Nanobody mutations against a bacterial antibiotic biosynthesis monooxygenase

A loop proline, its rigid ring set between a helix rich in charged residues and a short strand, marks one face of the target, a bacterial antibiotic biosynthesis monooxygenase. The binder was a nanobody (VHH). All structures and binding effects here were computed, and none has been tested by experiment.

Target sequence: MLVLVVSLKVKSEMRAKFLEAAEDDSTCSVRDEPGCLRFDVVQDQADPNHFFFYEVYRDEAALEAHRKTPHYPRWRQAAEVCLAEPSQVTRSVSVFPRAYR

Starting nanobody: QVQLVESGGGLVQAGGSLRLSCAASGFSGDIDADAWYRQAPGKEREWVAAIFGLGNVIKYADSVKGRFTISRDNAKNTVYLQMNSLKPEDTAVYYCYVEDDYQYWGQGTQVTVSA

Structure prediction before any mutation:
């Protein structure tokens, strides 16, 4: 599996808008993309303006398909407004579990 | 093959100016963000400035607001960081960062600000 581990820092005044956009991206990706297996949004307990996305795609083609969905431009537009700095992406491969449910 | 090449670093006296350049090549898609980061000895890399999209949104770290200006020349695929009113605490290796489908880092350019 192709995994994106994304660190996101938001402007405090934009946190509510960020969460609306993050929910939209997460929900639409899992619902509408056969190749998106997981899209978790979690918040750093030490910094309420620091979030992580944990995104799991079947392969590279699935990630390319994600970026061509109608909801991806909505997320990118919101990110331009809500993020305090560019997101940091660690591109990974899944090691365990061996089978992704 | 994507490449980022920084230039323009050097030694400058406090209160001086430098202009950093980052020439980009080999991109196959739209660029989502351009940014500058810096890392002082013994410290974590920190964000300095960013341009999102084709220059629609520009953001700065609080420590550099009003002194640094990020800009992009799309015809040359080059991002600039104009650094004015430099302080000794601005001394660091400065890294160019570009994001499209992937994230890319330059090799770094040293900026040293003497008191």
């Amino acid at each position: 599996m192709l995994v994106l581990v994304v660190s996101l820092k938001v402007k405090s005044e934009m946190r509510a808008k960020f969460l609306e956009a993050a929910e939209d991206d997460s929900t639409c990706s899992v619902r509408d993309e056969p190749g998106c297996l997981r899209f978790d949004v979690v918040q750093d307990q030490a910094d309420p303006n620091h979030f992580f996305f944990y995104e799991v795609y079947r392969d590279e083609a699935a990630l390319e398909a994600h970026r061509k969905t109608p909801h991806y431009p909505r997320w990118r537009q919101a990110a331009e407004v809500c993020l305090a700095e560019p997101s940091q992406v660690t591109r990974s491969v899944s090691v365990f579990p061996r089978a992704y449910r | 093959q994507v490449q980022l090449v920084e230039s323009g670093g050097g030694l400058v006296q406090a209160g001086g100016s430098l202009r950093l350049s980052c020439a980009a090549s080999g991109f196959s898609g739209d660029i989502d963000a351009d940014a500058w980061y810096r890392q002082a000895p013994g410290k974590e890399r920190e964000w300095v400035a960013a341009i999102f999209g084709l220059g629609n949104v520009i953001k700065y770290a609080d420590s550099v607001k009003g002194r640094f200006t990020i800009s992009r020349d799309n015809a040359k695929n080059t991002v600039y960081l104009q650094m004015n009113s430099l302080k000794p605490e601005d001394t660091a290796v400065y890294y160019c960062y570009v994001e499209d489908d992937y994230q890319y880092w330059g090799q770094g350019t040293q900026v040293t600000v003497s008191a």

Residues are numbered sequentially along each chain, without an antibody scheme. Every mutation was in the nanobody, and each variant was made from, and compared with, the best design so far.

The first variant changed Asp32 to Tyr in CDR1 and Lys59 to Phe in CDR2, giving a predicted loss. Both mutations traded a charge for an aromatic ring. Neither this variant nor the starting design could be placed reliably on the target, so contacts could not explain the result.

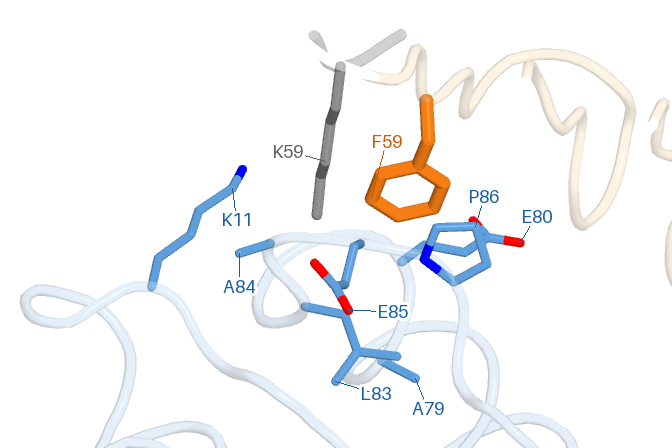
Lys59 to Phe near target Lys11, Glu80 and Leu83, with the old side chain gray, the new one orange and target residues blue. Here and below, any dashes link polar atoms that lie close in one sampled model; some don't hold up in repeat predictions, and the text doesn't count them.

Asp32 to Glu with Phe52 to Ile, in CDR2, was computed to be unfavorable. The acid grew longer and the aromatic ring became a branched side chain, while the binding geometry stayed uncertain.

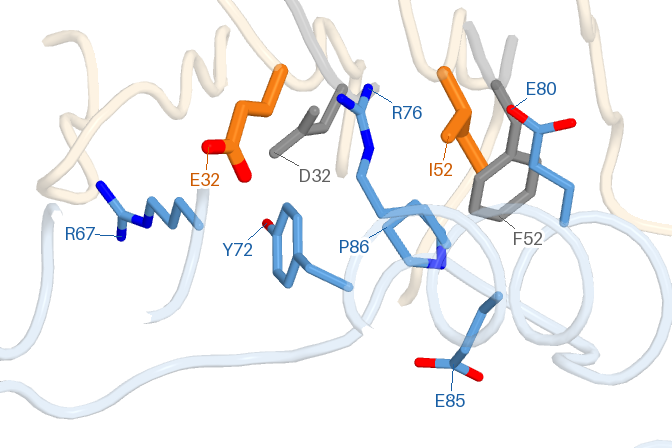
Asp32 to Glu and Phe52 to Ile, with target Arg67, Arg76, Glu80 and Pro86.

With Ala35 to Pro in CDR1 and Phe52 to Asp, the modelled interaction got weaker. Proline restricts the backbone and aspartate replaces a nonpolar ring with a charge, but there was no dependable complex in which to judge either.

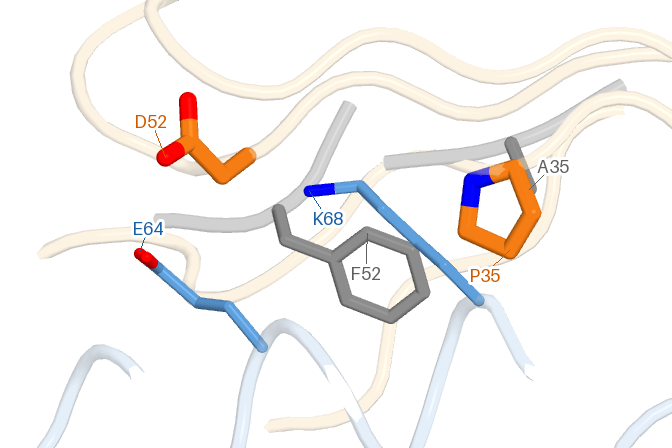
Phe52 to Asp and Ala35 to Pro, with target Glu64 and Lys68 and the old binder overlaid on the new pose.

Asp32 to Lys, paired with Gln103 to Leu in CDR3, was predicted to be damaging. Reversing a charge and removing an amide left the nanobody's placement unresolved.

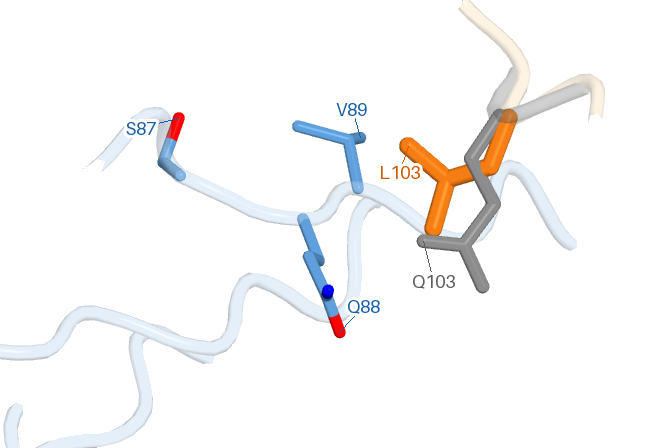
Gln103 to Leu beside target Ser87, Gln88 and Val89, with the old binder overlaid on the new pose.

A variant carrying Phe52 to Val and, in CDR3, Tyr102 to Leu was predicted to bind more weakly. Smaller aliphatic groups replaced both rings, again with no trustworthy contacts to interpret.

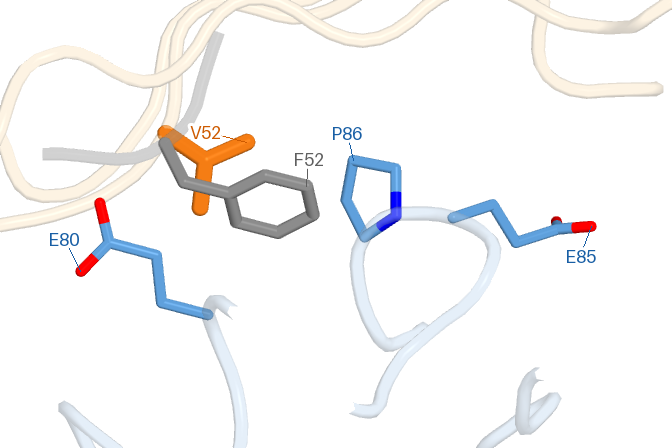
Phe52 to Val, with target Glu80, Glu85 and Pro86.

Phe52 to His alone gave a predicted loss. The smaller, more polar ring did not settle the binding geometry, and the starting sequence remained the best design so far.

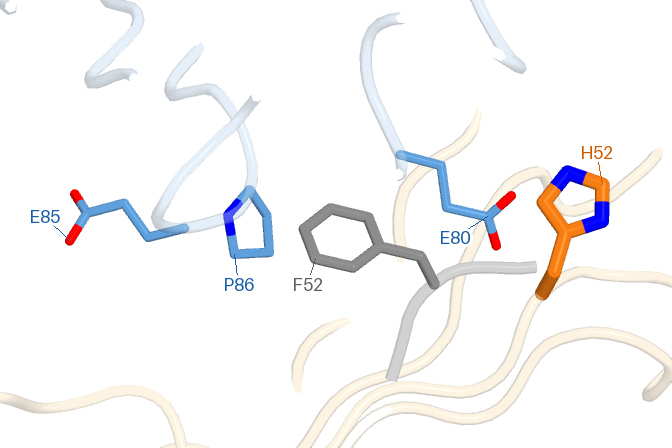
Phe52 to His, with target Glu80, Glu85 and Pro86.

Leu54 to Tyr, in CDR2, produced a large predicted gain and was carried forward. The nanobody now took a well-defined position, with Tyr54 lying against target Pro73, Arg76, Gln77 and Glu80 and forming a backbone hydrogen bond to Glu80. A broad ring probably covered the proline and the long side chains of this helix better than leucine could.

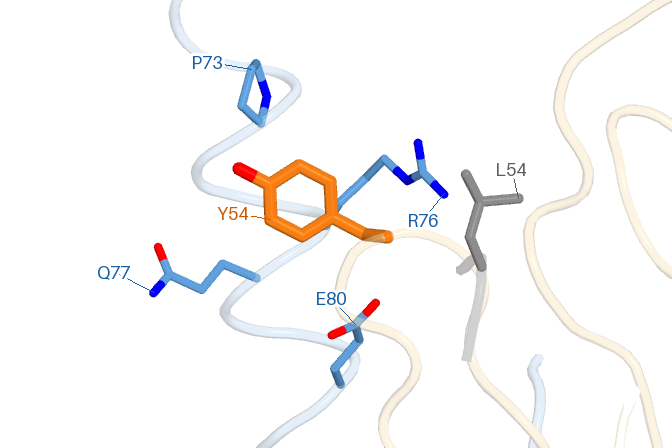
Leu54 to Tyr beside target Pro73, Arg76, Gln77 and Glu80, with the old binder overlaid on the new pose.

Phe52 to Pro was computed to be strongly unfavorable. Phenylalanine had rested on target Glu80, Leu83 and Pro86, whereas with proline the complex became uncertain again. Losing the ring, constraining the CDR2 backbone, or both could have been responsible.

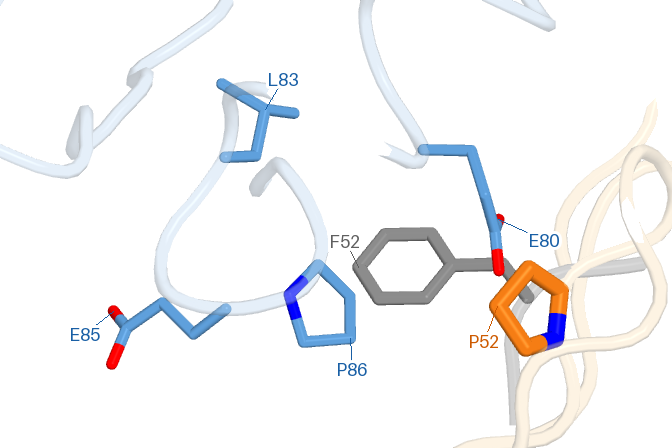
Phe52 to Pro, with target Glu80, Leu83, Glu85 and Pro86.

Asp101 to Ser and Tyr102 to Val, both in CDR3, made the modelled interaction much weaker. Asp101 had touched target Leu63 and formed a salt bridge with Arg67, while serine only packed against Arg67. Valine stayed against target Arg91 but lacked tyrosine's hydrogen bond to it. Packing elsewhere on target Lys11, Ala84 and Pro86 also disappeared, and neither mutation could be blamed alone.

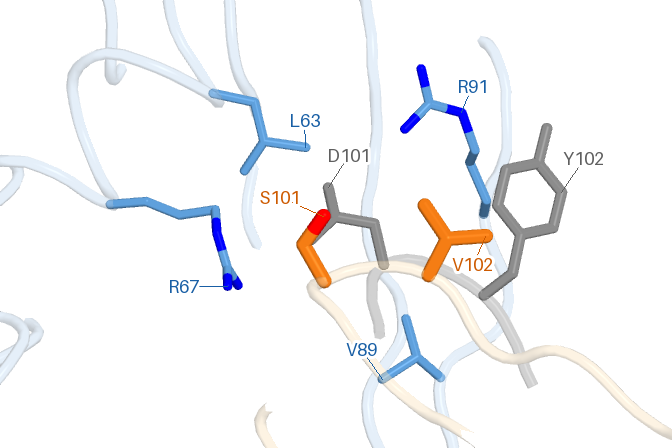
Asp101 to Ser and Tyr102 to Val, with target Leu63, Arg67, Val89 and Arg91.

Asp101 to Glu brought a large predicted loss. The longer acid still touched target Arg67, but gave up the salt bridge and the Leu63 contact and approached the negative charge of target Glu60. Binder Phe52 also left target Leu83. New backbone hydrogen bonds to target Arg76 and Arg91 did not compensate, suggesting that the placement of the charge mattered.

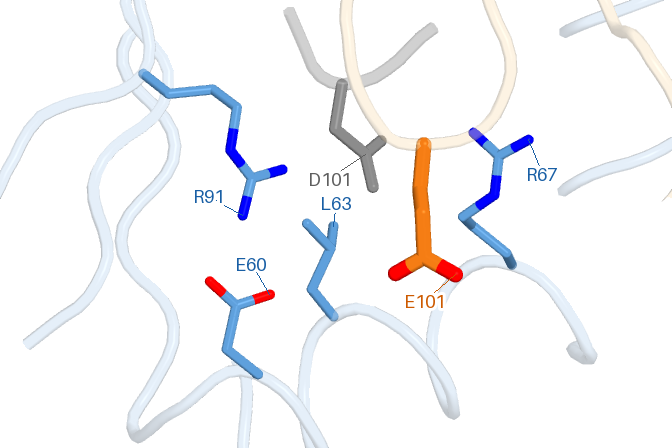
Asp101 to Glu, with target Glu60, Leu63, Arg67 and Arg91.

Lys59 to Asn with Tyr102 to Lys was predicted to be damaging. Lys59 had hydrogen bonded to the target backbone at Glu80, Val81 and Leu83, despite lying near target Lys11. Asparagine relieved that pairing of like charges and bonded to the backbone of Leu83 and Ala84. Lys102 made no lasting contact where tyrosine had engaged target Arg91, perhaps through repulsion, and binder Asp32 lost its salt bridge to target Arg67.

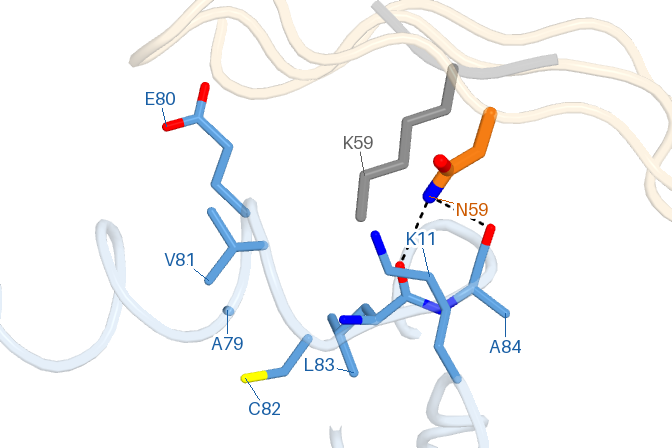
Lys59 to Asn, with target Lys11, Glu80, Val81, Leu83 and Ala84.

The variant combining Gly53 to Ile in CDR2 with Gln103 to Ser was predicted to bind more tightly, and both mutations were kept. Gly53 had only grazed target Arg76 and Glu80, whereas Ile53 made a backbone hydrogen bond to Glu80. Ser103 retained glutamine's hydrogen bond to the backbone of target Val89 and exchanged its packing there for a bond between the two backbones, as in paired strands. These bonds may have outweighed losses that included the salt bridge from binder Asp32 to target Arg76, though neither mutation was tested separately.

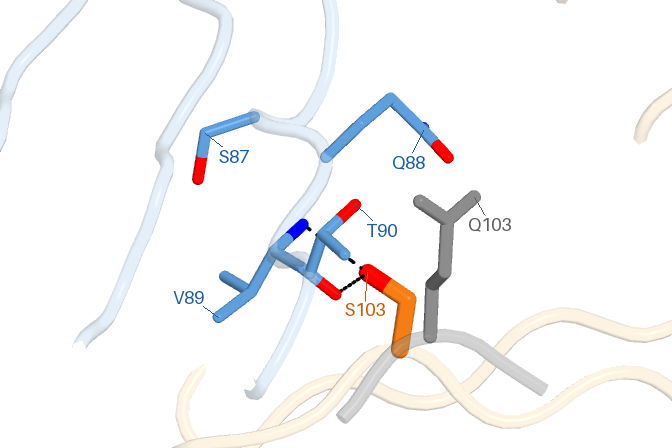
Gln103 to Ser, with target Ser87, Gln88, Val89 and Thr90.

Tyr54 to His together with Tyr97 to Met, in CDR3, was computed to be highly unfavorable. Histidine stayed in touch with target Arg76 and Glu80 but lost Tyr72 and Pro73, both of which Tyr54 covered by this stage. Methionine kept target Pro86, but not the packing on Gln88 or the hydrogen bond to the Ser87 backbone. Each replacement seemed to cover less of the target than tyrosine had.

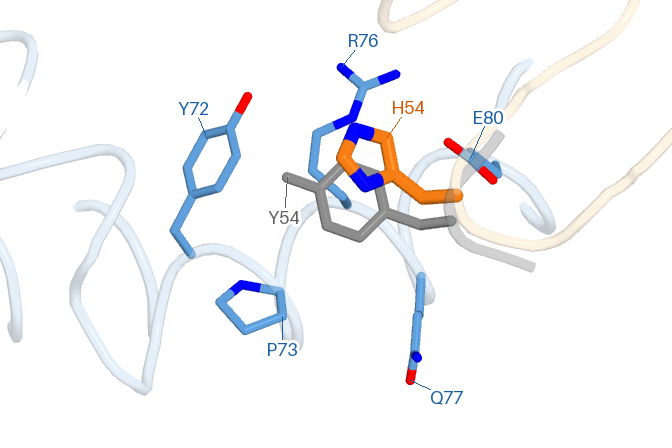
Tyr54 to His, with target Tyr72, Pro73, Arg76 and Glu80.

With Val57 to Ile in CDR2 and Asp100 to Asn in CDR3, the modelled interaction got stronger, and this became the best design so far. Valine had touched target Glu80, and the larger isoleucine reached Val81 too. Binder Phe52 added contact with target Glu85. Position 100 remained peripheral, brushing target Arg67 and now Val89. Fuller packing was a plausible cause, although removing the charge may also have contributed.

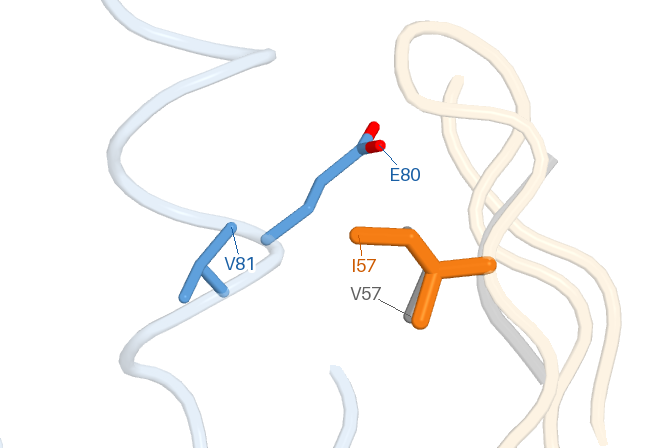
Val57 to Ile, with target Glu80 and Val81.

Asp32 to Gly plus Tyr102 to Leu led to a large predicted loss. Asp32 had formed a salt bridge with target Arg67, a hydrogen bond to Tyr72 and a backbone hydrogen bond to Arg76, while glycine merely skimmed the surface. Leucine preserved the packing on target Arg91. The contacts therefore pointed toward position 32, without isolating it, and binder Tyr54 and Ile57 lost some packing as well.

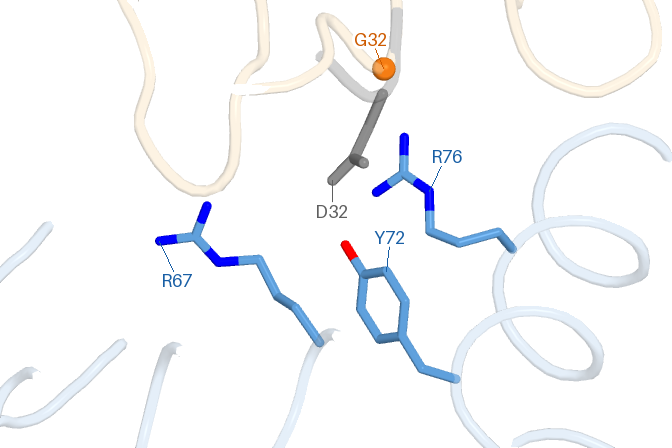
Asp32 to Gly, with target Arg67, Tyr72 and Arg76.

After Tyr54 to Phe and Ser103 to Gly, the nanobody was predicted to bind more weakly. Phenylalanine held on to target Pro73 and Arg76 but touched Gln77 in place of Tyr72. Glycine kept the backbone pairing with target Val89 and lost serine's additional hydrogen bond. Each mutation removed a hydroxyl, and either could have mattered, even though packing on target Pro86 increased elsewhere.

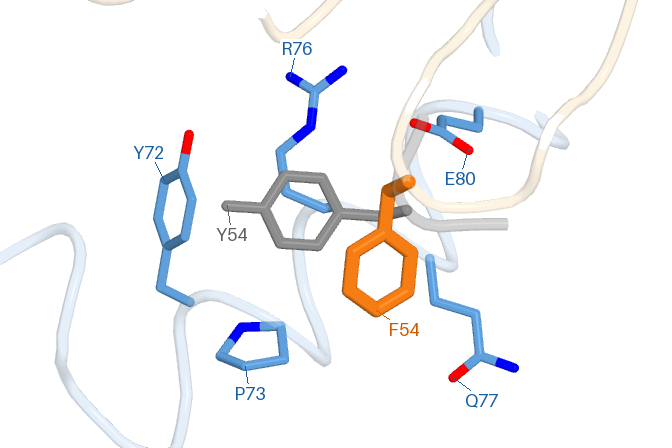
Tyr54 to Phe, with target Tyr72, Pro73, Arg76 and Gln77.

Phe52 to His, this time in the best design so far, was predicted to be severely damaging. Phenylalanine had spanned target Glu80, Leu83, Glu85 and Pro86, but histidine reached only Glu80 and Pro86, and binder Ile57 slipped off target Val81. This single mutation suggested that the patch suited a large nonpolar ring.

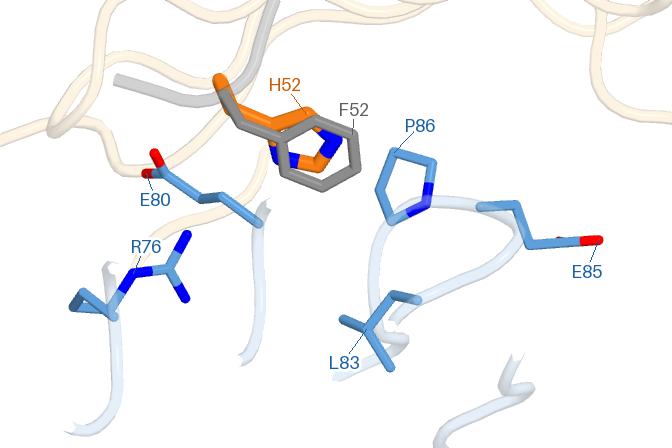
Phe52 to His, with target Glu80, Leu83, Glu85 and Pro86.

Phe52 to Lys with Asp101 to Val made the modelled interaction far weaker. Asp101 had by now been lying against target Leu63, near Glu60, with a salt bridge to Arg91. The variant removed both that acid and the ring over target Pro86, and its placement was too uncertain for new contacts to be read.

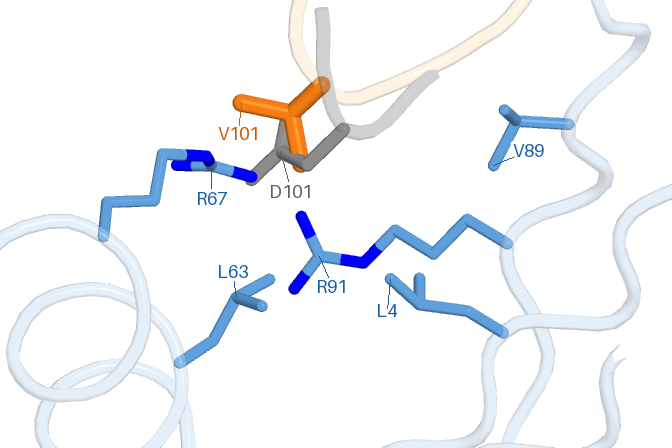
Asp101 to Val, with target Leu4, Leu63, Arg67, Val89 and Arg91.

Phe52 to Lys with Glu99 to Leu, in CDR3, gave a large predicted loss. Lysine formed a salt bridge with target Glu80 but abandoned Leu83, Glu85 and Pro86. Leucine hardly reached the target, whereas Glu99 had made a salt bridge with Arg76 and a hydrogen bond to Ser87. Binder Asp32 also lost its bonds to target Arg67 and Tyr72. The new charge pairs, including binder Asp101 with target Arg67, apparently could not make up the difference.

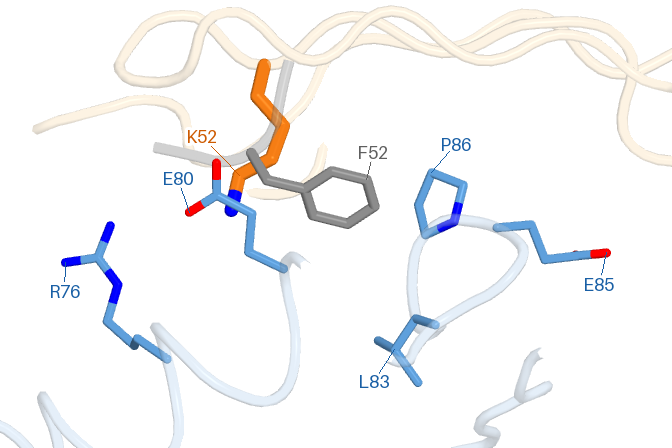
Phe52 to Lys, with target Arg76, Glu80, Leu83, Glu85 and Pro86.

The best design overall carried Gly53 to Ile, Leu54 to Tyr, Val57 to Ile, Asp100 to Asn and Gln103 to Ser. It had a confidently modelled interface and was predicted to bind far more tightly than the start.

Final nanobody: QVQLVESGGGLVQAGGSLRLSCAASGFSGDIDADAWYRQAPGKEREWVAAIFIYGNIIKYADSVKGRFTISRDNAKNTVYLQMNSLKPEDTAVYYCYVENDYSYWGQGTQVTVSA

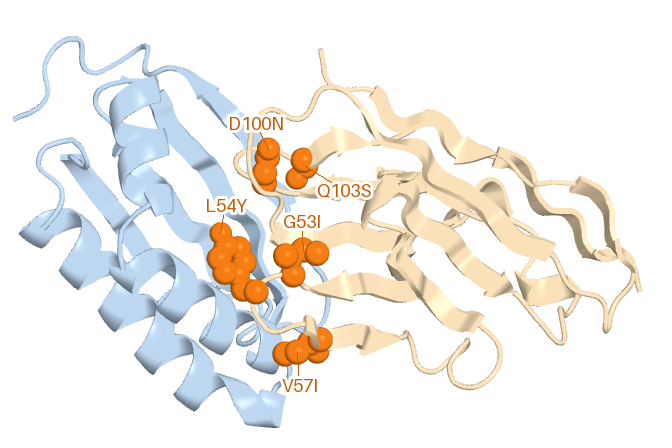
The final complex, with the target pale blue, the binder pale orange and side chains that differ from the start as orange spheres.

Against this target, the predictions favored aromatic residues in CDR2 surrounded by well-placed polar groups. Binder Tyr54, the only gain traced to a single mutation, covered target Tyr72, Pro73 and Arg76. Binder Phe52 spanned the patch from target Glu80 to Pro86, and the binder's Trp47, Ala50 and Tyr97 also gathered around that proline. Nearby, the CDR2 backbone hydrogen bonded to target Glu80, and binder Lys59 bonded to the target backbone. Isoleucine at 57, reaching target Val81, and serine at 103, pairing with target Val89, were favored too, though only alongside Asn100 and Ile53 respectively.

The predictions also favored acids facing the target's arginines, with binder Asp32 at Arg67, Glu99 at Arg76 and Asp101 at Arg91, where binder Tyr102 packed as well. They disfavored every replacement tried for Phe52 and a longer acid at 101 near target Glu60. On the less direct evidence of paired mutations, they also argued against removing those acids, replacing Lys59, or giving up the tyrosines at 54, 97 and 102.